The target was an HNH nuclease domain-containing protein from Hyphomicrobiales, and the sequence used may be just one domain of it.

Target sequence: MDETTQRAVIEARRGQDRFRLNVETVEQPCRVTGVTDPRLLRASHIKPWRSCATSAERLGGNNGLLLCPNVDHLFDRGYISFHDDGRILVSPLVDATQIARLGISTAPQLNVVAFSARQATYLAFHRESVFLHGR

Starting binder sequence: LERFQREFIEFAEAEHDRDDRLKAELFSLGDQIEDAARRGAPGAEQRDLIRRGHDVLVAIAQVHARINRAIKDVNAEARRRAAQ

The predicted pose of the binder on its target:
């Protein structure tokens, strides 16, 4: 077993802490729920960690959102995404009544904020390669 | 939902659950590797932790490959059916 493996394992753990700090400089509050309490928010990769080619992508704050855990779960698994203008995109593979029971509204959101150009590049990847289109 | 979508969801949910467990194990191993180094643990212990970390990294890559392929396939099938 080599030093490259040791570094990769250690950096995966350390990278999560750094990523969150970087996202906090770009994103707050949760775009879906409006929650601001950082104890209730997770840093979520837009372009998934598994799909990133570089450390800049894996650690960059423009590749992240701060989301409540149930929103993060849906986003990470492709049940939701976002348009560049900030509006939520919901997969037809998800029952809308279950989404509503989670307290997540699919109606126009108050204070919808557009993504920056740098964020939008990652979001295009998410819509194309992560989001479950269904039609 | 159509059958192919239900089958995809069942598969993907299981793979995402496995990914969650593997990531938790990877982060725990990263902490253990740093702790073992700080303690000056026996070399065999340190090598074992690194070996286990390697195995988890490989497993994660395999899960991600399967998830990525499945998402691509289900989205392509949905688009094909919508175009008919």

All structures and binding outcomes here were computed from models of the complex, and none was measured.

## G53N

The G53N mutant was predicted to bind far less strongly than the parent sequence, which at this point was the starting design. G53, in the binder's second helix, had only grazed V9 on the target's N-terminal helix. With asparagine there, the complex could not be modelled reliably, so the new contacts are unknown. Glycine lets helices approach closely, and a polar side chain may simply have had no room.

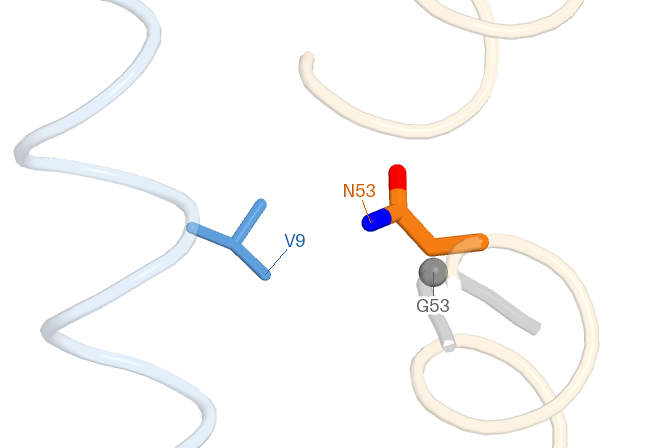
G53N beside target V9, with the old side chain in gray, the new one in orange and target residues in blue. Only one of the repeated predictions is pictured each time, with dashes for its possible hydrogen bonds; some don't hold up in repeat predictions, and the text doesn't count them.

## G30D

G30D made for a much worse binder in the predictions. G30, in the binder's first helix, also lay just within reach of target V9, and again the mutant gave no dependable placement on the target. Aspartate is costly to bury, and its charged group was probably ill suited to a close approach to valine.

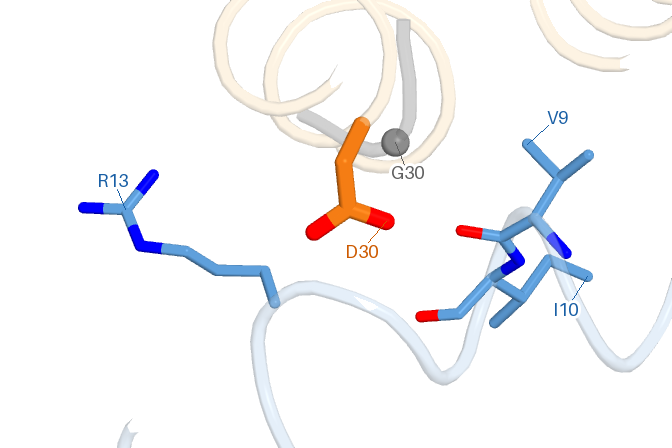
G30D with target V9, I10 and R13.

## F8N

F8N looked neutral for predicted binding. F8, early in the first helix, had rested against L132 in the target's C-terminal loop, whereas asparagine found no lasting partner. Elsewhere, binder A78 picked up a contact with target H133. Either the phenylalanine contributed little or the new contact made up for its loss. The parent sequence was kept.

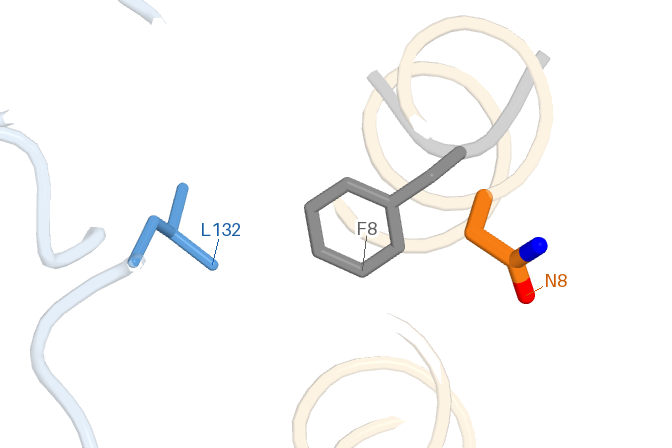
F8N with target L132.

## G30A

The G30A mutant was predicted to bind more strongly than the parent sequence. Where glycine had hardly reached target V9, the alanine methyl group nestled against V9, I10 and R13. Binder I50 also gained a contact with target D2, while packing was lost between binder L26 and target A12, binder D31 and target R13, and binder H54 and target M1.

Taken with the aspartate result, this suggested a small, mostly nonpolar hollow that a methyl group could fill without bringing in a charge. Alanine also favors a helix more than glycine does, which may have helped. G30A became the parent sequence.

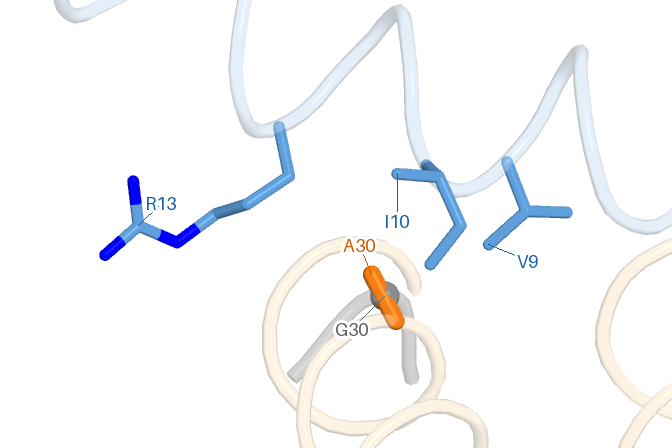
G30A with target V9, I10 and R13.

## L29I

L29I left the binder essentially unchanged in predicted strength. L29, in the first helix, had only brushed target V9, and isoleucine made no consistent contact with the target. So marginal a contact was apparently dispensable. The replacement was not carried forward.

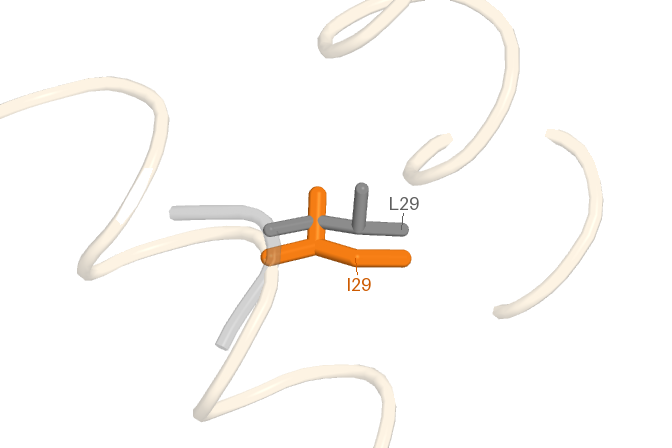
L29I, with no target residue close enough to be drawn.

## R47Q

R47Q seemed to have little effect on modelled binding. R47, near the start of the second helix, had skimmed target D2, and glutamine skimmed target M1 instead. Binder E13, H54 and L57 gained packing with target Y79, M1 and A8, respectively, to no net benefit. The arginine had formed no steady salt bridge with D2, which may explain why its charge was not missed. The parent sequence stayed.

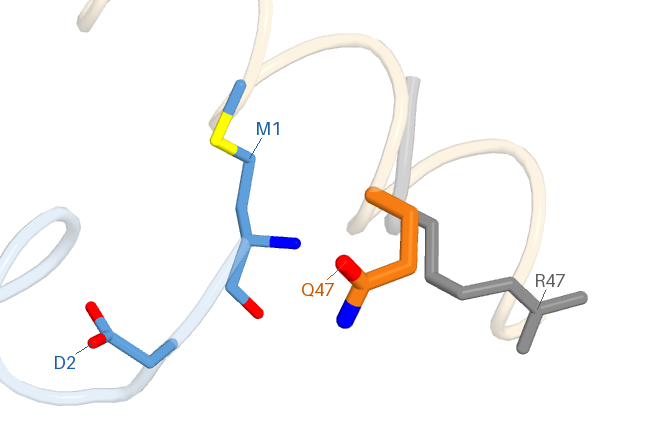
R47Q with target M1 and D2.

## L29V+R79E

The L29V+R79E mutant was predicted to bind less strongly than the parent sequence. Valine at binder position 29 lost the faint touch on target V9. Near the end of the second helix, R79 had been in loose contact with target E128 and H133, while glutamate lay against target R135 without forming a salt bridge.

Since isoleucine had lost the same V9 contact harmlessly, the charge reversal near acidic E128 was a plausible cause. However, valine is also a poor helix former, and neither replacement was tested alone. Both were dropped.

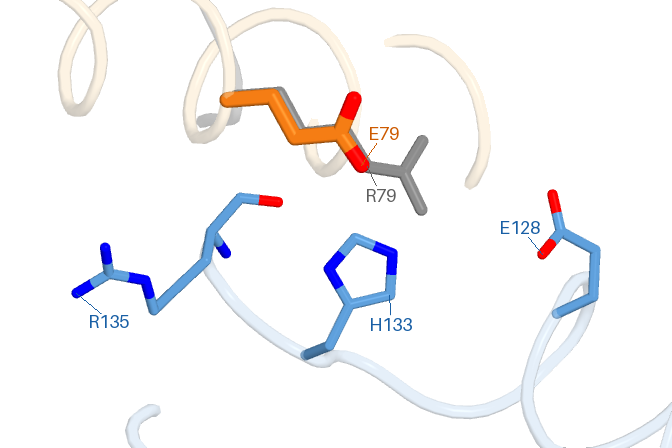
R79E with target E128, H133 and R135.

## I33M+V74H

I33M+V74H made for a better binder in the predictions. In the first helix, I33 had packed against target Q6, V9 and I10, and methionine kept Q6 and V9 but let go of I10. In the second helix, V74 had scarcely reached target L132, whereas histidine lay against target L93 and hydrogen-bonded to the backbone of target H133.

Binder F8 also gained packing with target L93, binder E13 with target Y79, and binder R79 formed a salt bridge with target E128. Contacts between binder A30 and target I10, and between binder H54 and target T5, were lost.

Histidine can offer a flat ring to a leucine and a polar nitrogen to exposed loop backbone, which makes it an appealing explanation. Flexible methionine might also have fitted the target helix better than branched isoleucine, and the effects could not be separated. Both replacements joined G30A in the new parent sequence.

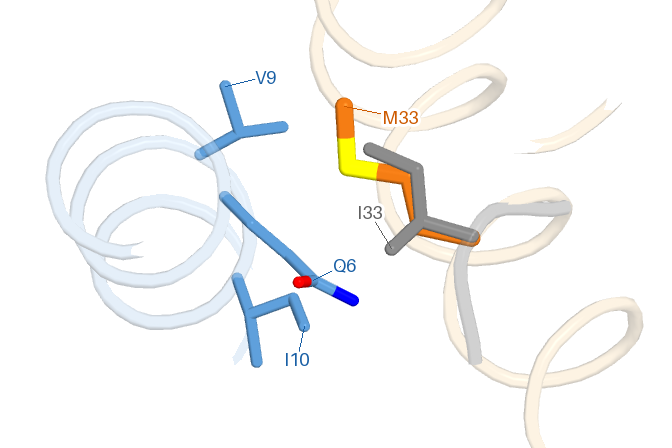
I33M with target Q6, V9 and I10.

## E15Q

E15Q appeared neutral for computed binding. Neither glutamate nor glutamine at this first-helix position made a lasting contact with the target, so removing the charge presumably changed little at the interface. The parent sequence was retained.

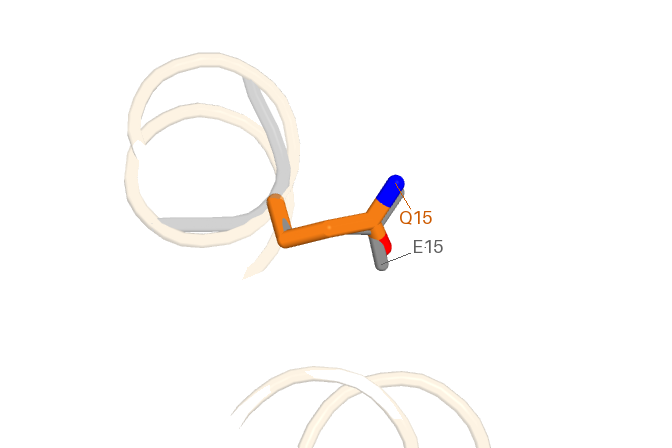
E15Q, with no target residue near enough to be shown.

## A78Q

The A78Q mutant was predicted to bind about as strongly as the parent sequence. A78, late in the second helix, had sat against target G134. Glutamine kept that contact, reached target H133 and hydrogen-bonded to the backbone of target R135, and binder N75 gained a hydrogen bond to the backbone of target E128.

In exchange, binder F8 lost its packing with target L93, and binder A82 with target R135. The gains and losses may have cancelled, and hydrogen bonds at an exposed edge often add little because water serves as well. A78Q was not kept.

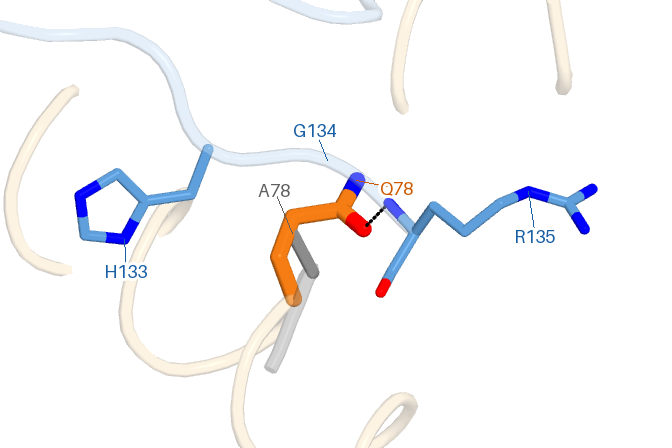
A78Q with target H133, G134 and R135.

## A24R+A37G

A24R+A37G gave a binder of much the same predicted strength. Both positions lay in the first helix, and neither engaged the target consistently before or after replacement. That probably explains why an added charge and a helix-weakening glycine were tolerated together. The parent sequence was unchanged.

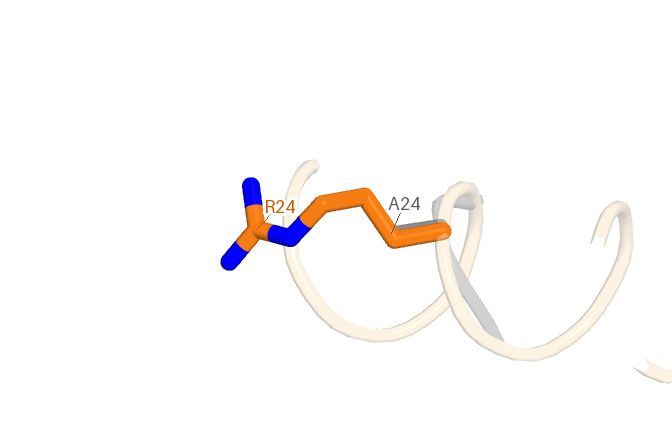
A24R, with no target residue close enough to be drawn.

## H64Y+R81D

H64Y+R81D seemed to hurt predicted binding. H64, midway along the second helix, had packed against target W49 and R50, and the larger tyrosine shifted to R50 and S51. Near the binder's C-terminus, R81 had only grazed target R135, while aspartate packed against it and formed a salt bridge. Binder N75 gained a hydrogen bond to the backbone of target E128.

However, binder I67 lost its packing with target R50, binder N68 lost its hydrogen bond to the same arginine, and binder L1 came away from target L93. Binder D20 also ended up near the similarly charged target D76. Disruption around R50 may have outweighed the new salt bridge, although the paired test could not assign the loss to either replacement. Neither was kept.

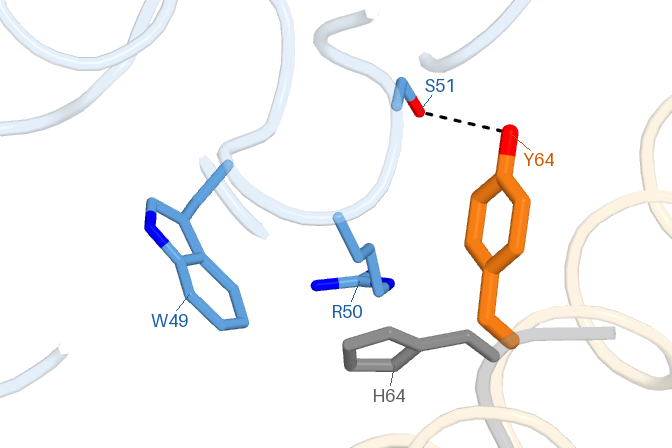
H64Y with target W49, R50 and S51.

## D17W

The D17W mutant was predicted to bind less strongly than the parent sequence. D17 had formed a salt bridge with target R77, as had its first-helix neighbors E13 and D20. Tryptophan made no persistent target contact, and binder E13 lost its packing with target Y79. The acidic cluster around R77 evidently benefited from this charge, and a large aromatic ring was no substitute. D17 was retained.

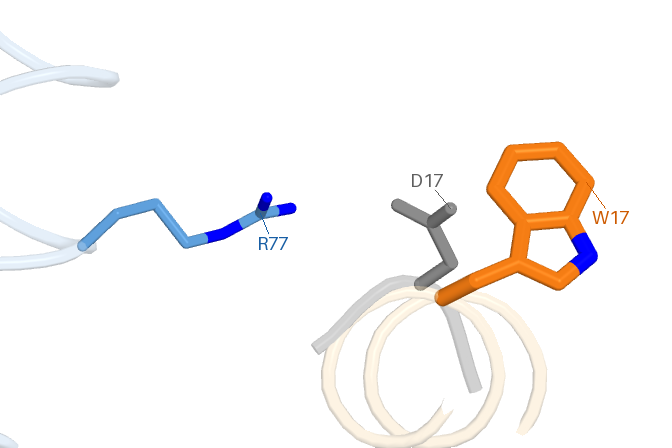
D17W with target R77.

## H16R

H16R made for a worse binder in the models. H16, in the same stretch of the first helix, had rested against target R77. Arginine kept that packing and added a salt bridge and a backbone hydrogen bond with target D76, but it also brought a positive charge close to target R50 and R77. Binder I67 lost its contact with R50.

Repulsion from the flanking arginines probably cost more than pairing with D76 returned. A mostly uncharged histidine seemed better suited to this basic patch, and it stayed.

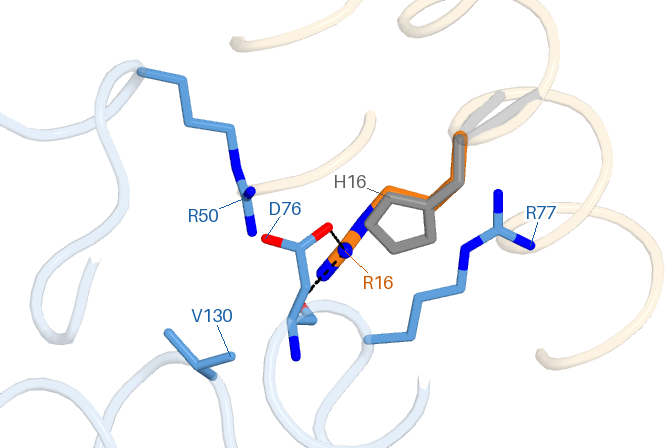
H16R with target R50, D76, R77 and V130.

## E34R+L57M

E34R+L57M appeared to weaken modelled binding. E34, in the first helix, had packed against target I10 and formed a salt bridge with target R14. Arginine preserved the packing, but lost the bridge and put its charge beside target R13 and R14. In the second helix, methionine kept the contact of L57 with target V9 and added target A8.

Turning attraction into repulsion at position 34 was the likelier cause, though L57M was not tested separately. Both replacements were discarded.

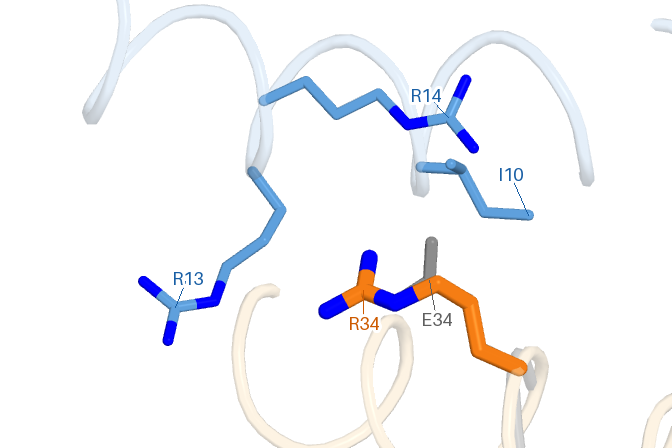
E34R with target I10, R13 and R14.

## I50S

The I50S mutant was predicted to bind about as well as the parent sequence. I50, in the second helix, had lain against target D2, T5 and Q6. Serine kept the D2 contact and hydrogen-bonded to Q6, and the backbone of binder Q46 also formed a hydrogen bond with Q6. Binder F27 lost its contact with target A12.

This end of the target helix is polar, so hydrogen bonds could plausibly stand in for hydrophobic packing. With no predicted gain, I50 was left in place.

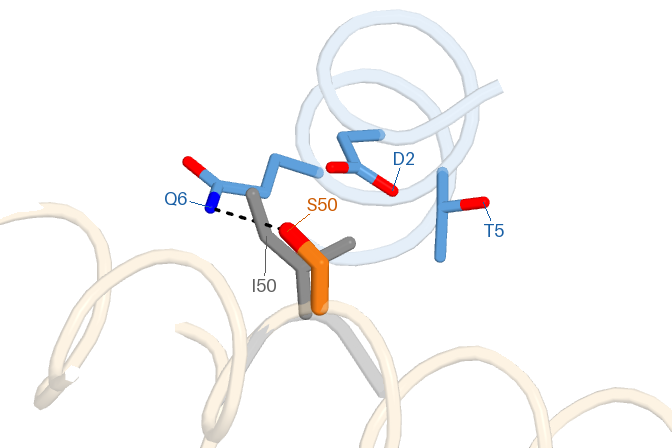
I50S with target D2, T5 and Q6.

## D20E

D20E left predicted binding much as it was. Aspartate and glutamate at this first-helix position both formed a salt bridge with target R77. The long, flexible arginine could presumably accommodate the extra methylene group, suggesting that exact length mattered little here. The parent sequence was kept.

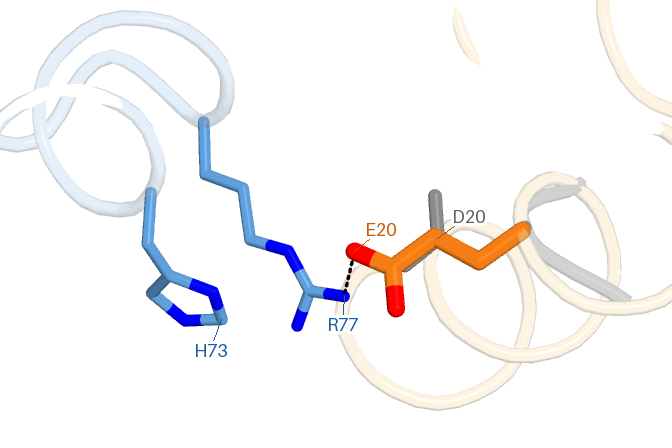
D20E with target H73 and R77.

## M33R

M33R seemed to hurt predicted binding severely. Methionine had packed against target Q6 and V9, whereas arginine touched only target I10. The damage spread along the first helix, with binder A30 losing target V9 and R13, and binder E34 losing target I10. New contacts of binder H54 with target M1 and binder L57 with target T5 did not compensate.

Isoleucine and methionine had both covered V9 from this position. A long, charged side chain probably could not be buried there and disturbed the fit between the helices. M33 was retained.

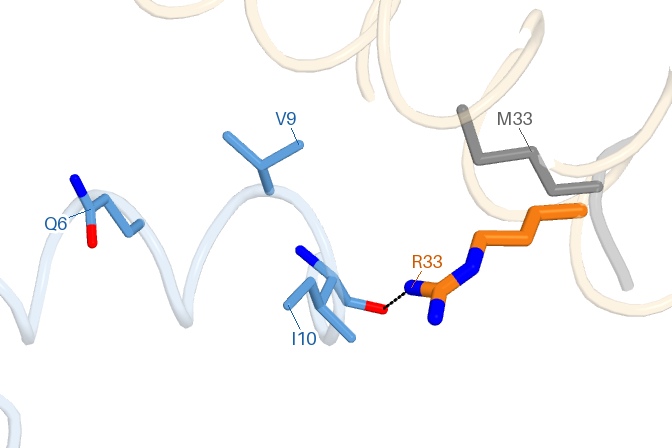
M33R with target Q6, V9 and I10.

## G53V

The G53V mutant was predicted to bind far less strongly than the parent sequence. G53 had lightly touched target T5 and V9. Valine packed against T5, but binder L26, A30 and M33 all lost contact with V9. Binder E34 gained a salt bridge with target R13, and binder R81 gained packing with target R135, without rescuing the design.

Polar asparagine and nonpolar valine had both fared very badly here, which pointed to size as the problem. The valine probably acted as a wedge, holding V9 away from its partners. G53 was kept.

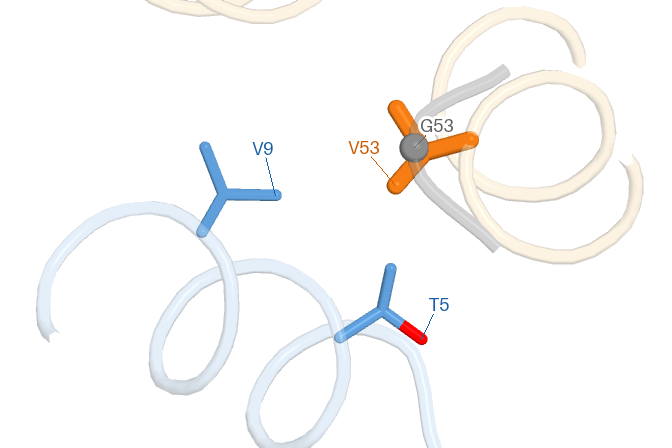
G53V with target T5 and V9.

## The final design

The best design overall was G30A+I33M+V74H. It was predicted to bind far better than the starting design, and its interface was modelled with confidence.

Final binder sequence: LERFQREFIEFAEAEHDRDDRLKAELFSLADQMEDAARRGAPGAEQRDLIRRGHDVLVAIAQVHARINRAIKDHNAEARRRAAQ

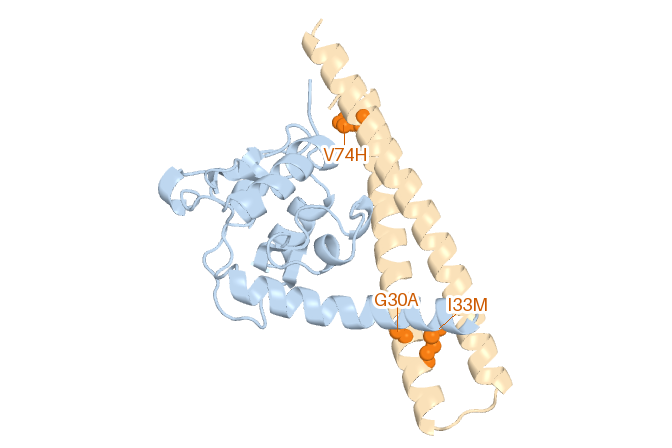
The whole final complex, with the target in pale blue, the binder in pale orange and the side chains that differ from the start as orange spheres.

## What the target wants from a binder

The predictions favored a close, nonpolar fit around target V9, supplied by binder L26, A30, M33 and L57, with F27 covering target A12, R13 and Q16. Glycine at binder position 53, alanine at 30 and a hydrophobic side chain at 33 suited this site. Added bulk at 53, aspartate at 30 and arginine at 33 were the most damaging replacements.

They also favored acidic side chains opposite the target's arginines: binder E13, D17 and D20 around R77, and binder D31 and E34 facing R13 and R14. Either acid served at position 20. The models argued against removing the charge at 17 or placing arginine at 16, and probably at 34, and suggested preserving the contacts of binder H64, I67 and N68 with target R50.

At the target's L93 and C-terminal loop, the favored design combined packing from binder I71 and H74 with backbone hydrogen bonds from H74 and N75, and paired binder R79 with target E128. The benefit of H74 was seen only together with M33. Binder positions 8, 15, 24, 29, 37, 47, 50 and 78 each tolerated a replacement with little predicted change, and extra contacts at the margins did not by themselves improve predicted binding.